# Editing a minibinder against UDP-galactopyranose mutase

The target is UDP-galactopyranose mutase: MKFKYVVVGAGLAGITIADRIATQRHEKVLMIEKRPQIGGNVYDEYNEAGILVQMYGPHTFHTNDKEVFDYICQYTKWHEYQHRVMSYVNGNFVPMPISLETINQLYNMNLSEDEMDAFIESRKKKIDEIKTSEDVVLSQGGQDIYEKFFKYFTIKQWGVSPAELDKSVISRIPFRKNRDTRYFTDKYQGNPQGGFAQMCRNMVNHPEIKIMLNTDYKEVIDSIEYEKLIYTGPLDYYFDNELGKLKWRSIKFIFETHDCESYQPVASTRWPMDYDYTRITEFKKLTGQKSDKTTILKEIPCDGEEPFYTFPTAEWKALAQQYRDKAAQEKNVIFLGRLAEYKYYDMDDVIRRALDVFKEIEQGR

The starting minibinder is: REELMLRIIELYVRSQDASPEIKATPEYKELMKWNENAKAALFYGTKPEDEIERELDYWERVFEELAAR

Predicted structure:
Amino acid sequence: MKFKYVVVGAGLAGITIADRIATQRHEKVLMIEKRPQIGGNVYDEYNEAGILVQMYGPHTFHTNDKEVFDYICQYTKWHEYQHRVMSYVNGNFVPMPISLETINQLYNMNLSEDEMDAFIESRKKKIDEIKTSEDVVLSQGGQDIYEKFFKYFTIKQWGVSPAELDKSVISRIPFRKNRDTRYFTDKYQGNPQGGFAQMCRNMVNHPEIKIMLNTDYKEVIDSIEYEKLIYTGPLDYYFDNELGKLKWRSIKFIFETHDCESYQPVASTRWPMDYDYTRITEFKKLTGQKSDKTTILKEIPCDGEEPFYTFPTAEWKALAQQYRDKAAQEKNVIFLGRLAEYKYYDMDDVIRRALDVFKEIEQGR
Amino acid sequence: REELMLRIIELYVRSQDASPEIKATPEYKELMKWNENAKAALFYGTKPEDEIERELDYWERVFEELAAR
């Protein structure tokens, strides 16, 4: 049995490239996925209460990239949704990103837009040389904003202080000097109507695509005849960790279903200082679903086996670069996506990357 | 071992072309679950190869009978 391509991983990167190959080149693709379902980290399903739940953490699709947006709209109807986030600080929910509304609510003030610049300027700390994310935040917002929104949140999220992160990780405070409380300002924001998993099933619904679930590719790859491998799994795992294991941030998920129509003011709340979780998501507020019940997700970042986020510190960037240098020497293997490139990608970036790789394939690459 | 693994994979892939009616049967669902476990068992050596081969002979026959309906 022979395939033109084997795609390791059936996440959004793998699904996008498999769809492009099958539909545009009419070439045979085998996808190999370790999980019992496709969709990777965007996988969602209806729970026992009938709530559409994003099983590997919440996602809102947002982009300015028209080609990417037009691409996904071939496979789903669009639920337009403008994402709003609030932080729980000093016993109250305040909007994010830090805006005029945030400042007035947090400090019990009635500033105008014209007065906000002076207020922020009065809080800034002078720092002669900006080296770290801590330096960036202190120089732009001062000590109190740093502690309330950045310091402890970052420690929960990454297990390291902003003082240990390069300035490029938190390169600015995204102050909003107006009353717009939307978290993203991208032109296209929303979610697939009916869910991400349904969108993914539509994308791979093609005779040239075969999918092997519940399978580690290493168990089977030596028995399969193919011309090229497209690898979307963890970069270090491909090389059997021979240069050492890359650091990944994992997340513990706690799902709760409540007998109420609404749990919190917006779909997403952040918890920078209180409790062990960083974020609570209320799924029906993402999807627009109506119910007399609601399901939430509490996220607790941790050091675990499941890779969700790359670590942005210099040590791990350097090790990742050594692995990427090895990857560049692999013949007939393409490394694609967040895990395989050890790079932070949002959903639109992942799709953009996969579409660009497909254009290279079309050009004889 | 590699030849046995190839047969397991070929059954998995071939069975995906089955009709929706066949895929709804309990026999198909059991075949797919068996197949998923058999690949790991063969690769890690947790089950004797001759036992896996007998199971594969059985499931190949079951699928042929389902596909003939």

All structures and changes in binding described here are predicted, not measured.

## Aspartate 17 to glutamine, phenylalanine 43 to aspartate

In the starting binder, our first reference, Asp17 on helix 1 forms a salt bridge with the target's Lys210, and Phe43 on helix 3 rests against the target's Lys218 and Glu219. The edited design's affinity is estimated to be far lower than that of the reference, so both edits are dropped.

No reliable bound structure emerges. Losing the salt bridge or placing a negative charge beside Glu219 could be responsible.

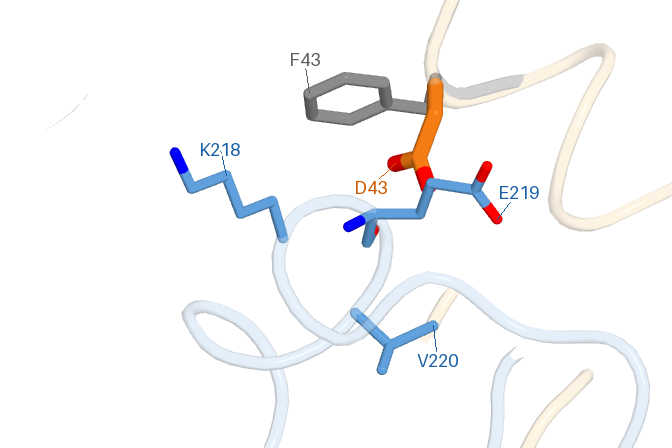
Phenylalanine 43 to aspartate, overlaid on the reference pose, with the old side chain gray, the new one orange and target Lys218, Glu219 and Val220 blue. Each close-up shows one of several predicted models, with close polar atoms joined by dashes; the text counts only contacts that most of the models share.

## Glutamate 2 to asparagine, lysine 39 to tryptophan

The binder's Glu2, on helix 1, only grazes target Asp222 and Ser223, while its Lys39, on helix 3, lies against target Met212, Thr215 and Val220. Set against the reference, this design's predicted binding is far inferior, and it is discarded.

The binder cannot be placed with confidence. The bulky indole may not fit where a flexible lysine does, although neither edit is tested alone.

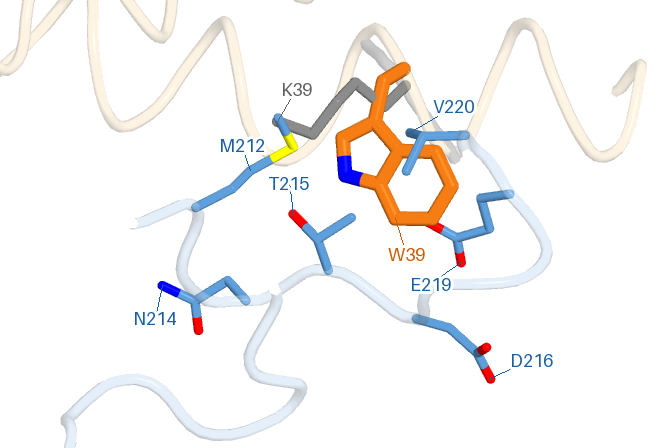
Lysine 39 to tryptophan, overlaid on the reference pose near target Met212, Thr215 and Val220.

## Valine 13 to glutamate, lysine 39 to methionine

Val13, on binder helix 1, nestles against target Met1, Phe3 and Lys210, and the binder's Lys39 covers target Met212, Thr215 and Val220. Put simply, these edits are predicted to make the binder stick much less tightly. Neither is kept.

There is no trustworthy pose to inspect, but pushing a carboxylate into largely nonpolar surroundings is a plausible cost.

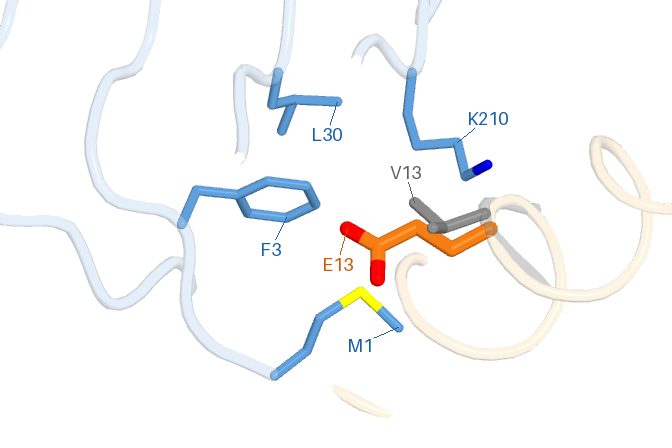
Valine 13 to glutamate, overlaid on the reference pose near target Met1, Phe3, Leu30 and Lys210.

## Glutamate 2 to histidine, glutamine 16 to aspartate

On binder helix 1, Glu2 skims target Asp222 and Ser223, and Gln16 hydrogen-bonds to the backbone of target Ile211. Versus the reference, the design is expected to bind worse and is set aside.

His2 settles against Ser223, but Asp16 hardly reaches Ile211, and the binder's Val13 loses target Phe3. A short, charged side chain may be poorly accommodated beside this target strand, though the histidine could also contribute.

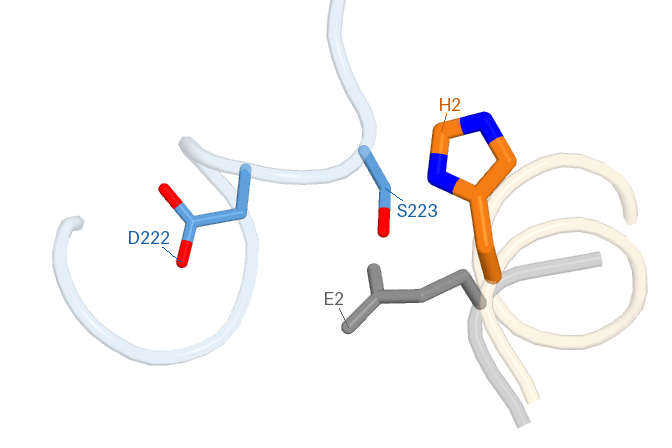
Glutamate 2 to histidine, beside target Asp222 and Ser223.

## Glutamate 2 to aspartate

This edit shortens the binder's Glu2, which brushes target Asp222 and Ser223, while preserving its charge. Affinity is estimated to be close to that of the reference, which stays in place.

Asp2 makes only glancing contact with Ser223. Such a peripheral side chain probably contributes little at either length.

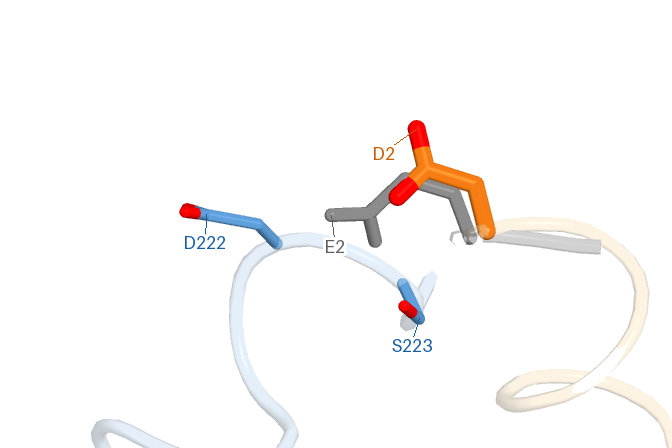
Glutamate 2 to aspartate, beside target Asp222 and Ser223.

## Methionine 5 to arginine, aspartate 17 to glutamate

On binder helix 1, Met5 leans on target Ser223 and Asp17 pairs with target Lys210. When this design is compared with the reference, its computed binding proves far inferior. Both edits are dropped.

Arg5 adds a hydrogen bond to Ser223, and Glu17 retains the salt bridge. Elsewhere, the binder gains contacts with target Met1 and Thr215, while its Tyr44 leaves target Glu219. These contacts do not explain so large a decline.

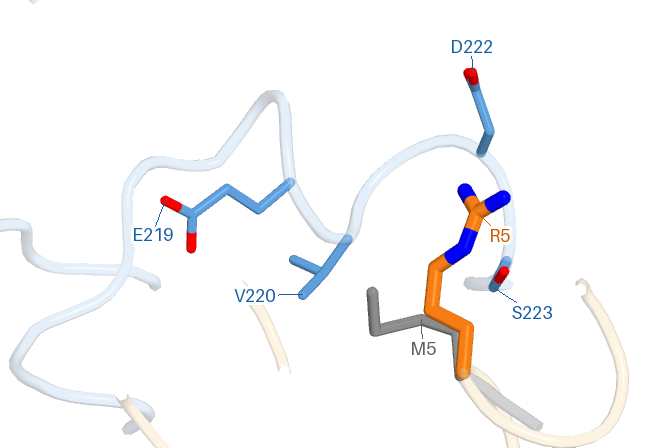
Methionine 5 to arginine, near target Glu219, Val220, Asp222 and Ser223.

## Tyrosine 12 to asparagine, serine 15 to alanine

Tyr12, on binder helix 1, lies against target Met212 and hydrogen-bonds to the backbone of target Leu213. Ser15, a turn further along, has no lasting target contact. Together, the edits are predicted to make the binder stick more tightly, and this design becomes the reference.

Asn12 still touches Met212 but lacks the backbone bond, and the binder's Lys39 gains a hydrogen bond to target Thr215. A smaller residue 12 may ease the fit, or alanine may stabilize the helix; the two effects cannot be separated.

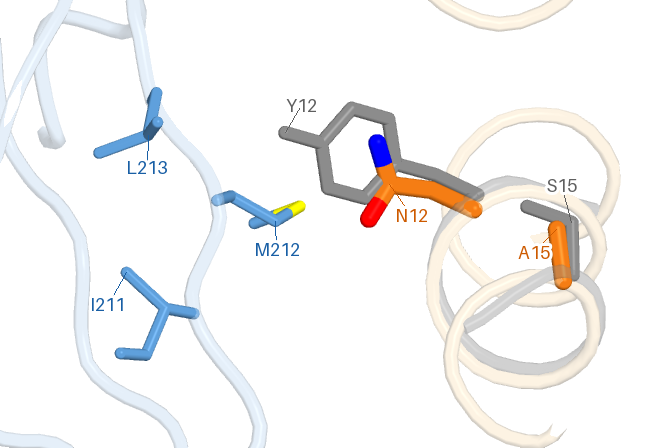
Tyrosine 12 to asparagine and serine 15 to alanine, with target Ile211, Met212 and Leu213.

## Phenylalanine 43 to asparagine

The ring of the binder's Phe43 rests on target Lys218 and Glu219. Versus the reference, the asparagine design is predicted to bind worse, so phenylalanine stays.

Asn43 touches only Glu219, and the binder's Lys39 loses its bond to target Thr215. Lysine and glutamate have hydrocarbon stems beneath their charged tips, which probably suit a nonpolar partner better than a small amide.

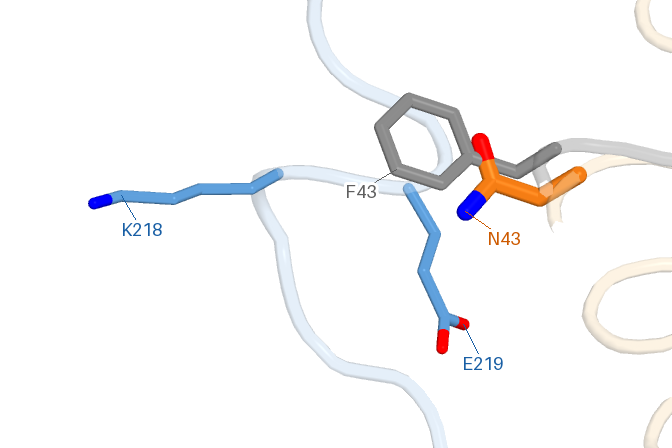
Phenylalanine 43 to asparagine, beside target Lys218 and Glu219.

## Alanine 18 to leucine

Ala18 sits in a binder loop, without persistent target contact. The leucine design's affinity is estimated to be higher than that of the reference, and it takes over that role.

Leu18 has no regular partner on the target either. However, the binder's Lys39 gains a hydrogen bond to the backbone of target Asn214 and a salt bridge with target Glu219, which also accepts a hydrogen bond from binder Tyr44. Binder Asn12 and Lys39 both lose target Met212. The benefit seems indirect, perhaps through a shift in how the helices sit.

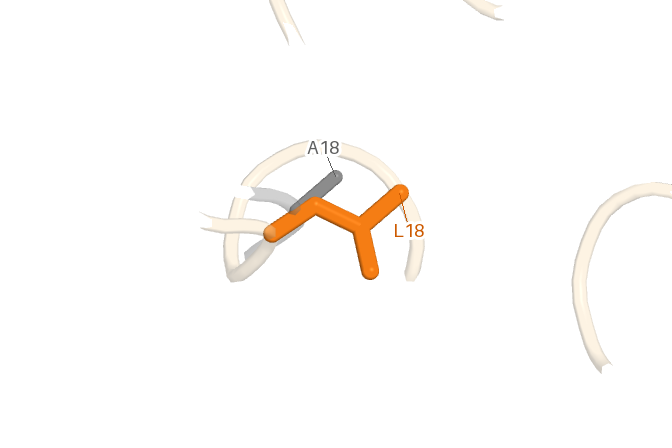
Alanine 18 to leucine, with no target residue near enough to draw.

## Glutamate 36 to histidine, tyrosine 44 to glutamine

On binder helix 3, Glu36 touches and hydrogen-bonds to target Asn214, and Tyr44 does the same with target Glu219. Set against the reference, this design shows inferior modelled binding and is not kept.

His36 preserves the Asn214 contacts, but Gln44 scarcely reaches Glu219. The binder's Lys39 loses its links to Asn214 and Glu219, although contact with target Met212 returns. A looser hold around Glu219 is one possible cause.

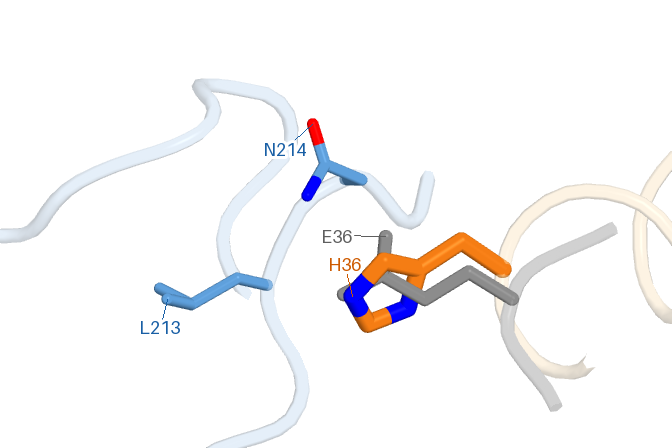
Glutamate 36 to histidine, beside target Leu213 and Asn214.

## Lysine 39 to proline

The binder's Lys39 now hydrogen-bonds to target Asn214 and Thr215, pairs with target Glu219 and touches target Val220. In short, proline is predicted to leave the binder sticking about as tightly as before. The reference keeps lysine.

Pro39 retains only Val220. Binder Glu36 picks up target Leu213, while binder Tyr44 loses its bond to Glu219. The contacts do not explain this tolerance, and proline usually strains a helix, but the lysine's polar bonds appear dispensable.

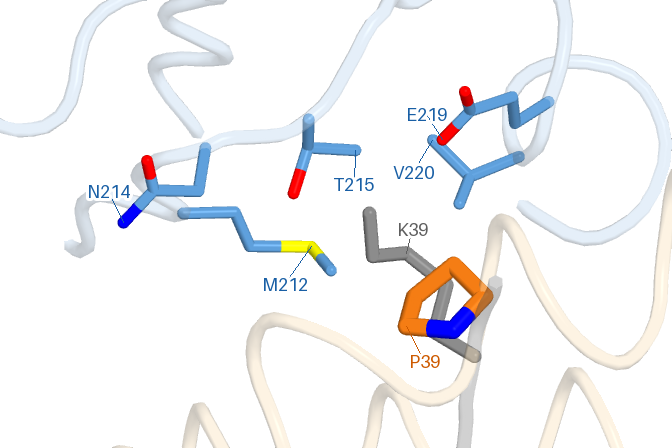
Lysine 39 to proline, among target Met212, Asn214, Thr215, Glu219 and Val220.

## Tryptophan 34 to phenylalanine

Trp34, on binder helix 3, makes no sustained contact with the target. Versus the reference, the design is expected to bind about equally well, and the edit is not adopted.

Phe34 also stays off the interface, though binder Asn12 regains target Met212. Exchanging aromatic rings here probably disturbs little.

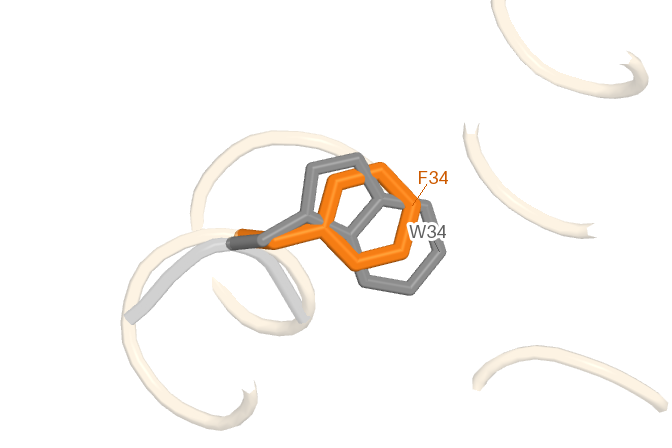
Tryptophan 34 to phenylalanine, with no target residue close enough to show.

## Glutamine 16 to alanine

The binder's Gln16 lies along target Lys210 and Ile211, hydrogen-bonding to the latter's backbone. With alanine, affinity is estimated to be higher than that of the reference, and the edit is carried forward.

Ala16 meets target Leu213, while binder Asn12 bonds to that residue's backbone and touches target Met212. Binder Leu6 replaces Met5 against target Ser223, and binder Ile9 and Glu10 lose target Ile224 and Met1, respectively. The small side chain seems to let helix 1 reseat, outweighing the lost hydrogen bond.

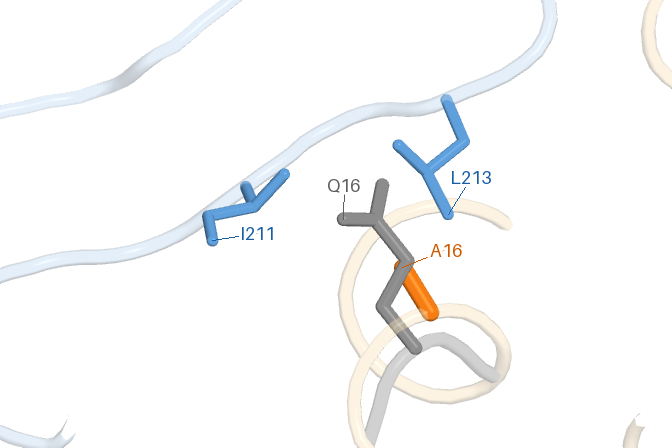
Glutamine 16 to alanine, with the old binder overlaid on the new pose beside target Ile211 and Leu213.

## Phenylalanine 43 to isoleucine

In the new reference, the binder's Phe43 touches only target Glu219. Compared with it, the isoleucine design is practically indistinguishable in predicted binding, so phenylalanine remains.

Ile43 keeps the same contact. Taken with the asparagine result, this suggests that nonpolar bulk matters more here than aromaticity.

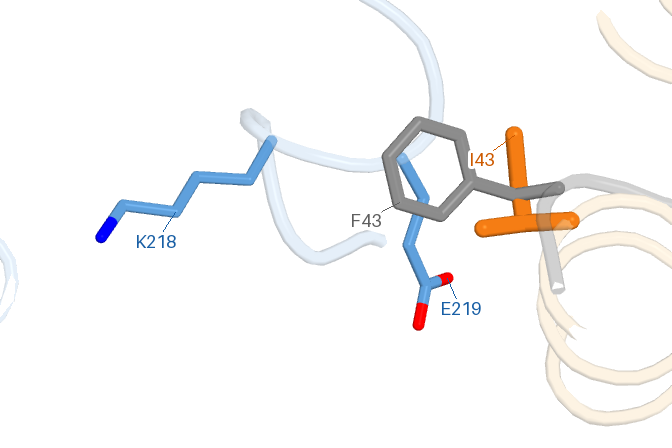
Phenylalanine 43 to isoleucine, beside target Lys218 and Glu219.

## Asparagine 12 to histidine, phenylalanine 43 to tyrosine

The binder's Asn12 touches target Met212 and hydrogen-bonds to target Thr215 and the Leu213 backbone, while its Phe43 rests on target Glu219. Put simply, the edits are predicted to make the binder stick less tightly, and both are dropped.

His12 keeps Met212 but loses both hydrogen bonds, and Tyr43 spans target Lys218 and Glu219. Helix 1 slips back toward its earlier contacts, with binder Ala16 leaving Leu213. The larger histidine may obstruct the newer seating, though tyrosine could share the blame.

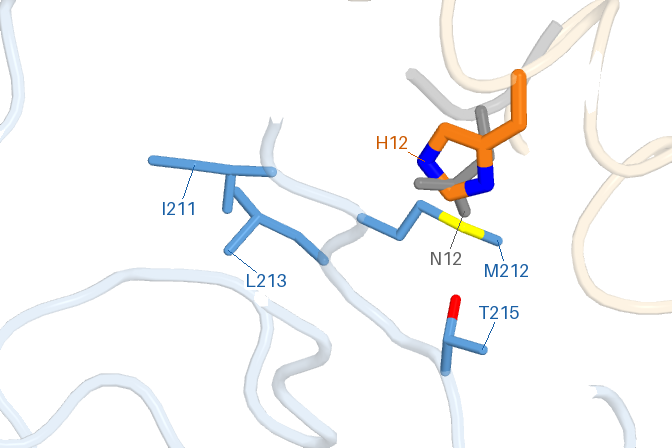
Asparagine 12 to histidine, near target Ile211, Met212, Leu213 and Thr215.

## What this target wants from a binder

The best design combines tyrosine 12 to asparagine, serine 15 to alanine, glutamine 16 to alanine and alanine 18 to leucine. It has a confidently modelled interface and is predicted to bind far better than the start.

Its sequence is: REELMLRIIELNVRAADLSPEIKATPEYKELMKWNENAKAALFYGTKPEDEIERELDYWERVFEELAAR

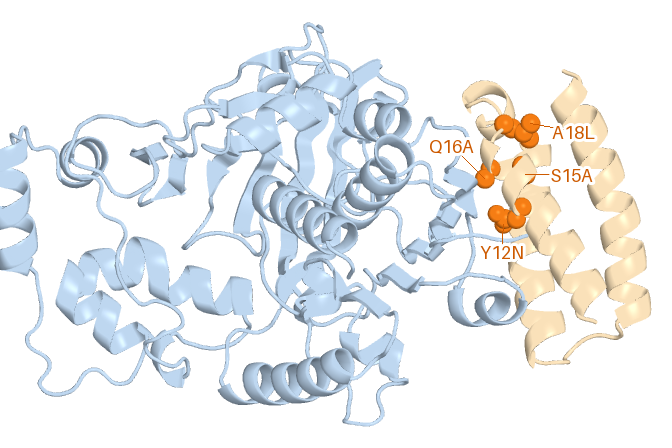
The final complex, with the target pale blue, the binder pale orange and side chains that differ from the start as orange spheres.

The predictions favor two binder helices covering the target from Lys210 to Ser223. On helix 1, nonpolar side chains supply the packing: Leu6 on target Ser223, Ile9 on target Met1, Met212 and Val220, and Val13 on target Lys210. A compact amide at binder position 12 and alanine at 16 fit well against target Leu213. Away from the interface, leucine is favored at 18, while alanine 15 is supported only alongside Asn12.

On helix 3, Met32 and Glu36 meet target Asn214, Lys39 lies over target Thr215 and Val220, and the Ala40 backbone hydrogen-bonds to target Glu219. Binder position 43 appears to prefer a sizeable nonpolar side chain, whereas 39 need not be charged.

The predictions argue against a small polar residue at 43. Less certainly, because these edits come in pairs, they also discourage acids at 13 or 16, arginine at 5, histidine at 12, tryptophan at 39 and glutamine at 44. Overall, they seem to reward well-seated helices more than any single hydrogen bond.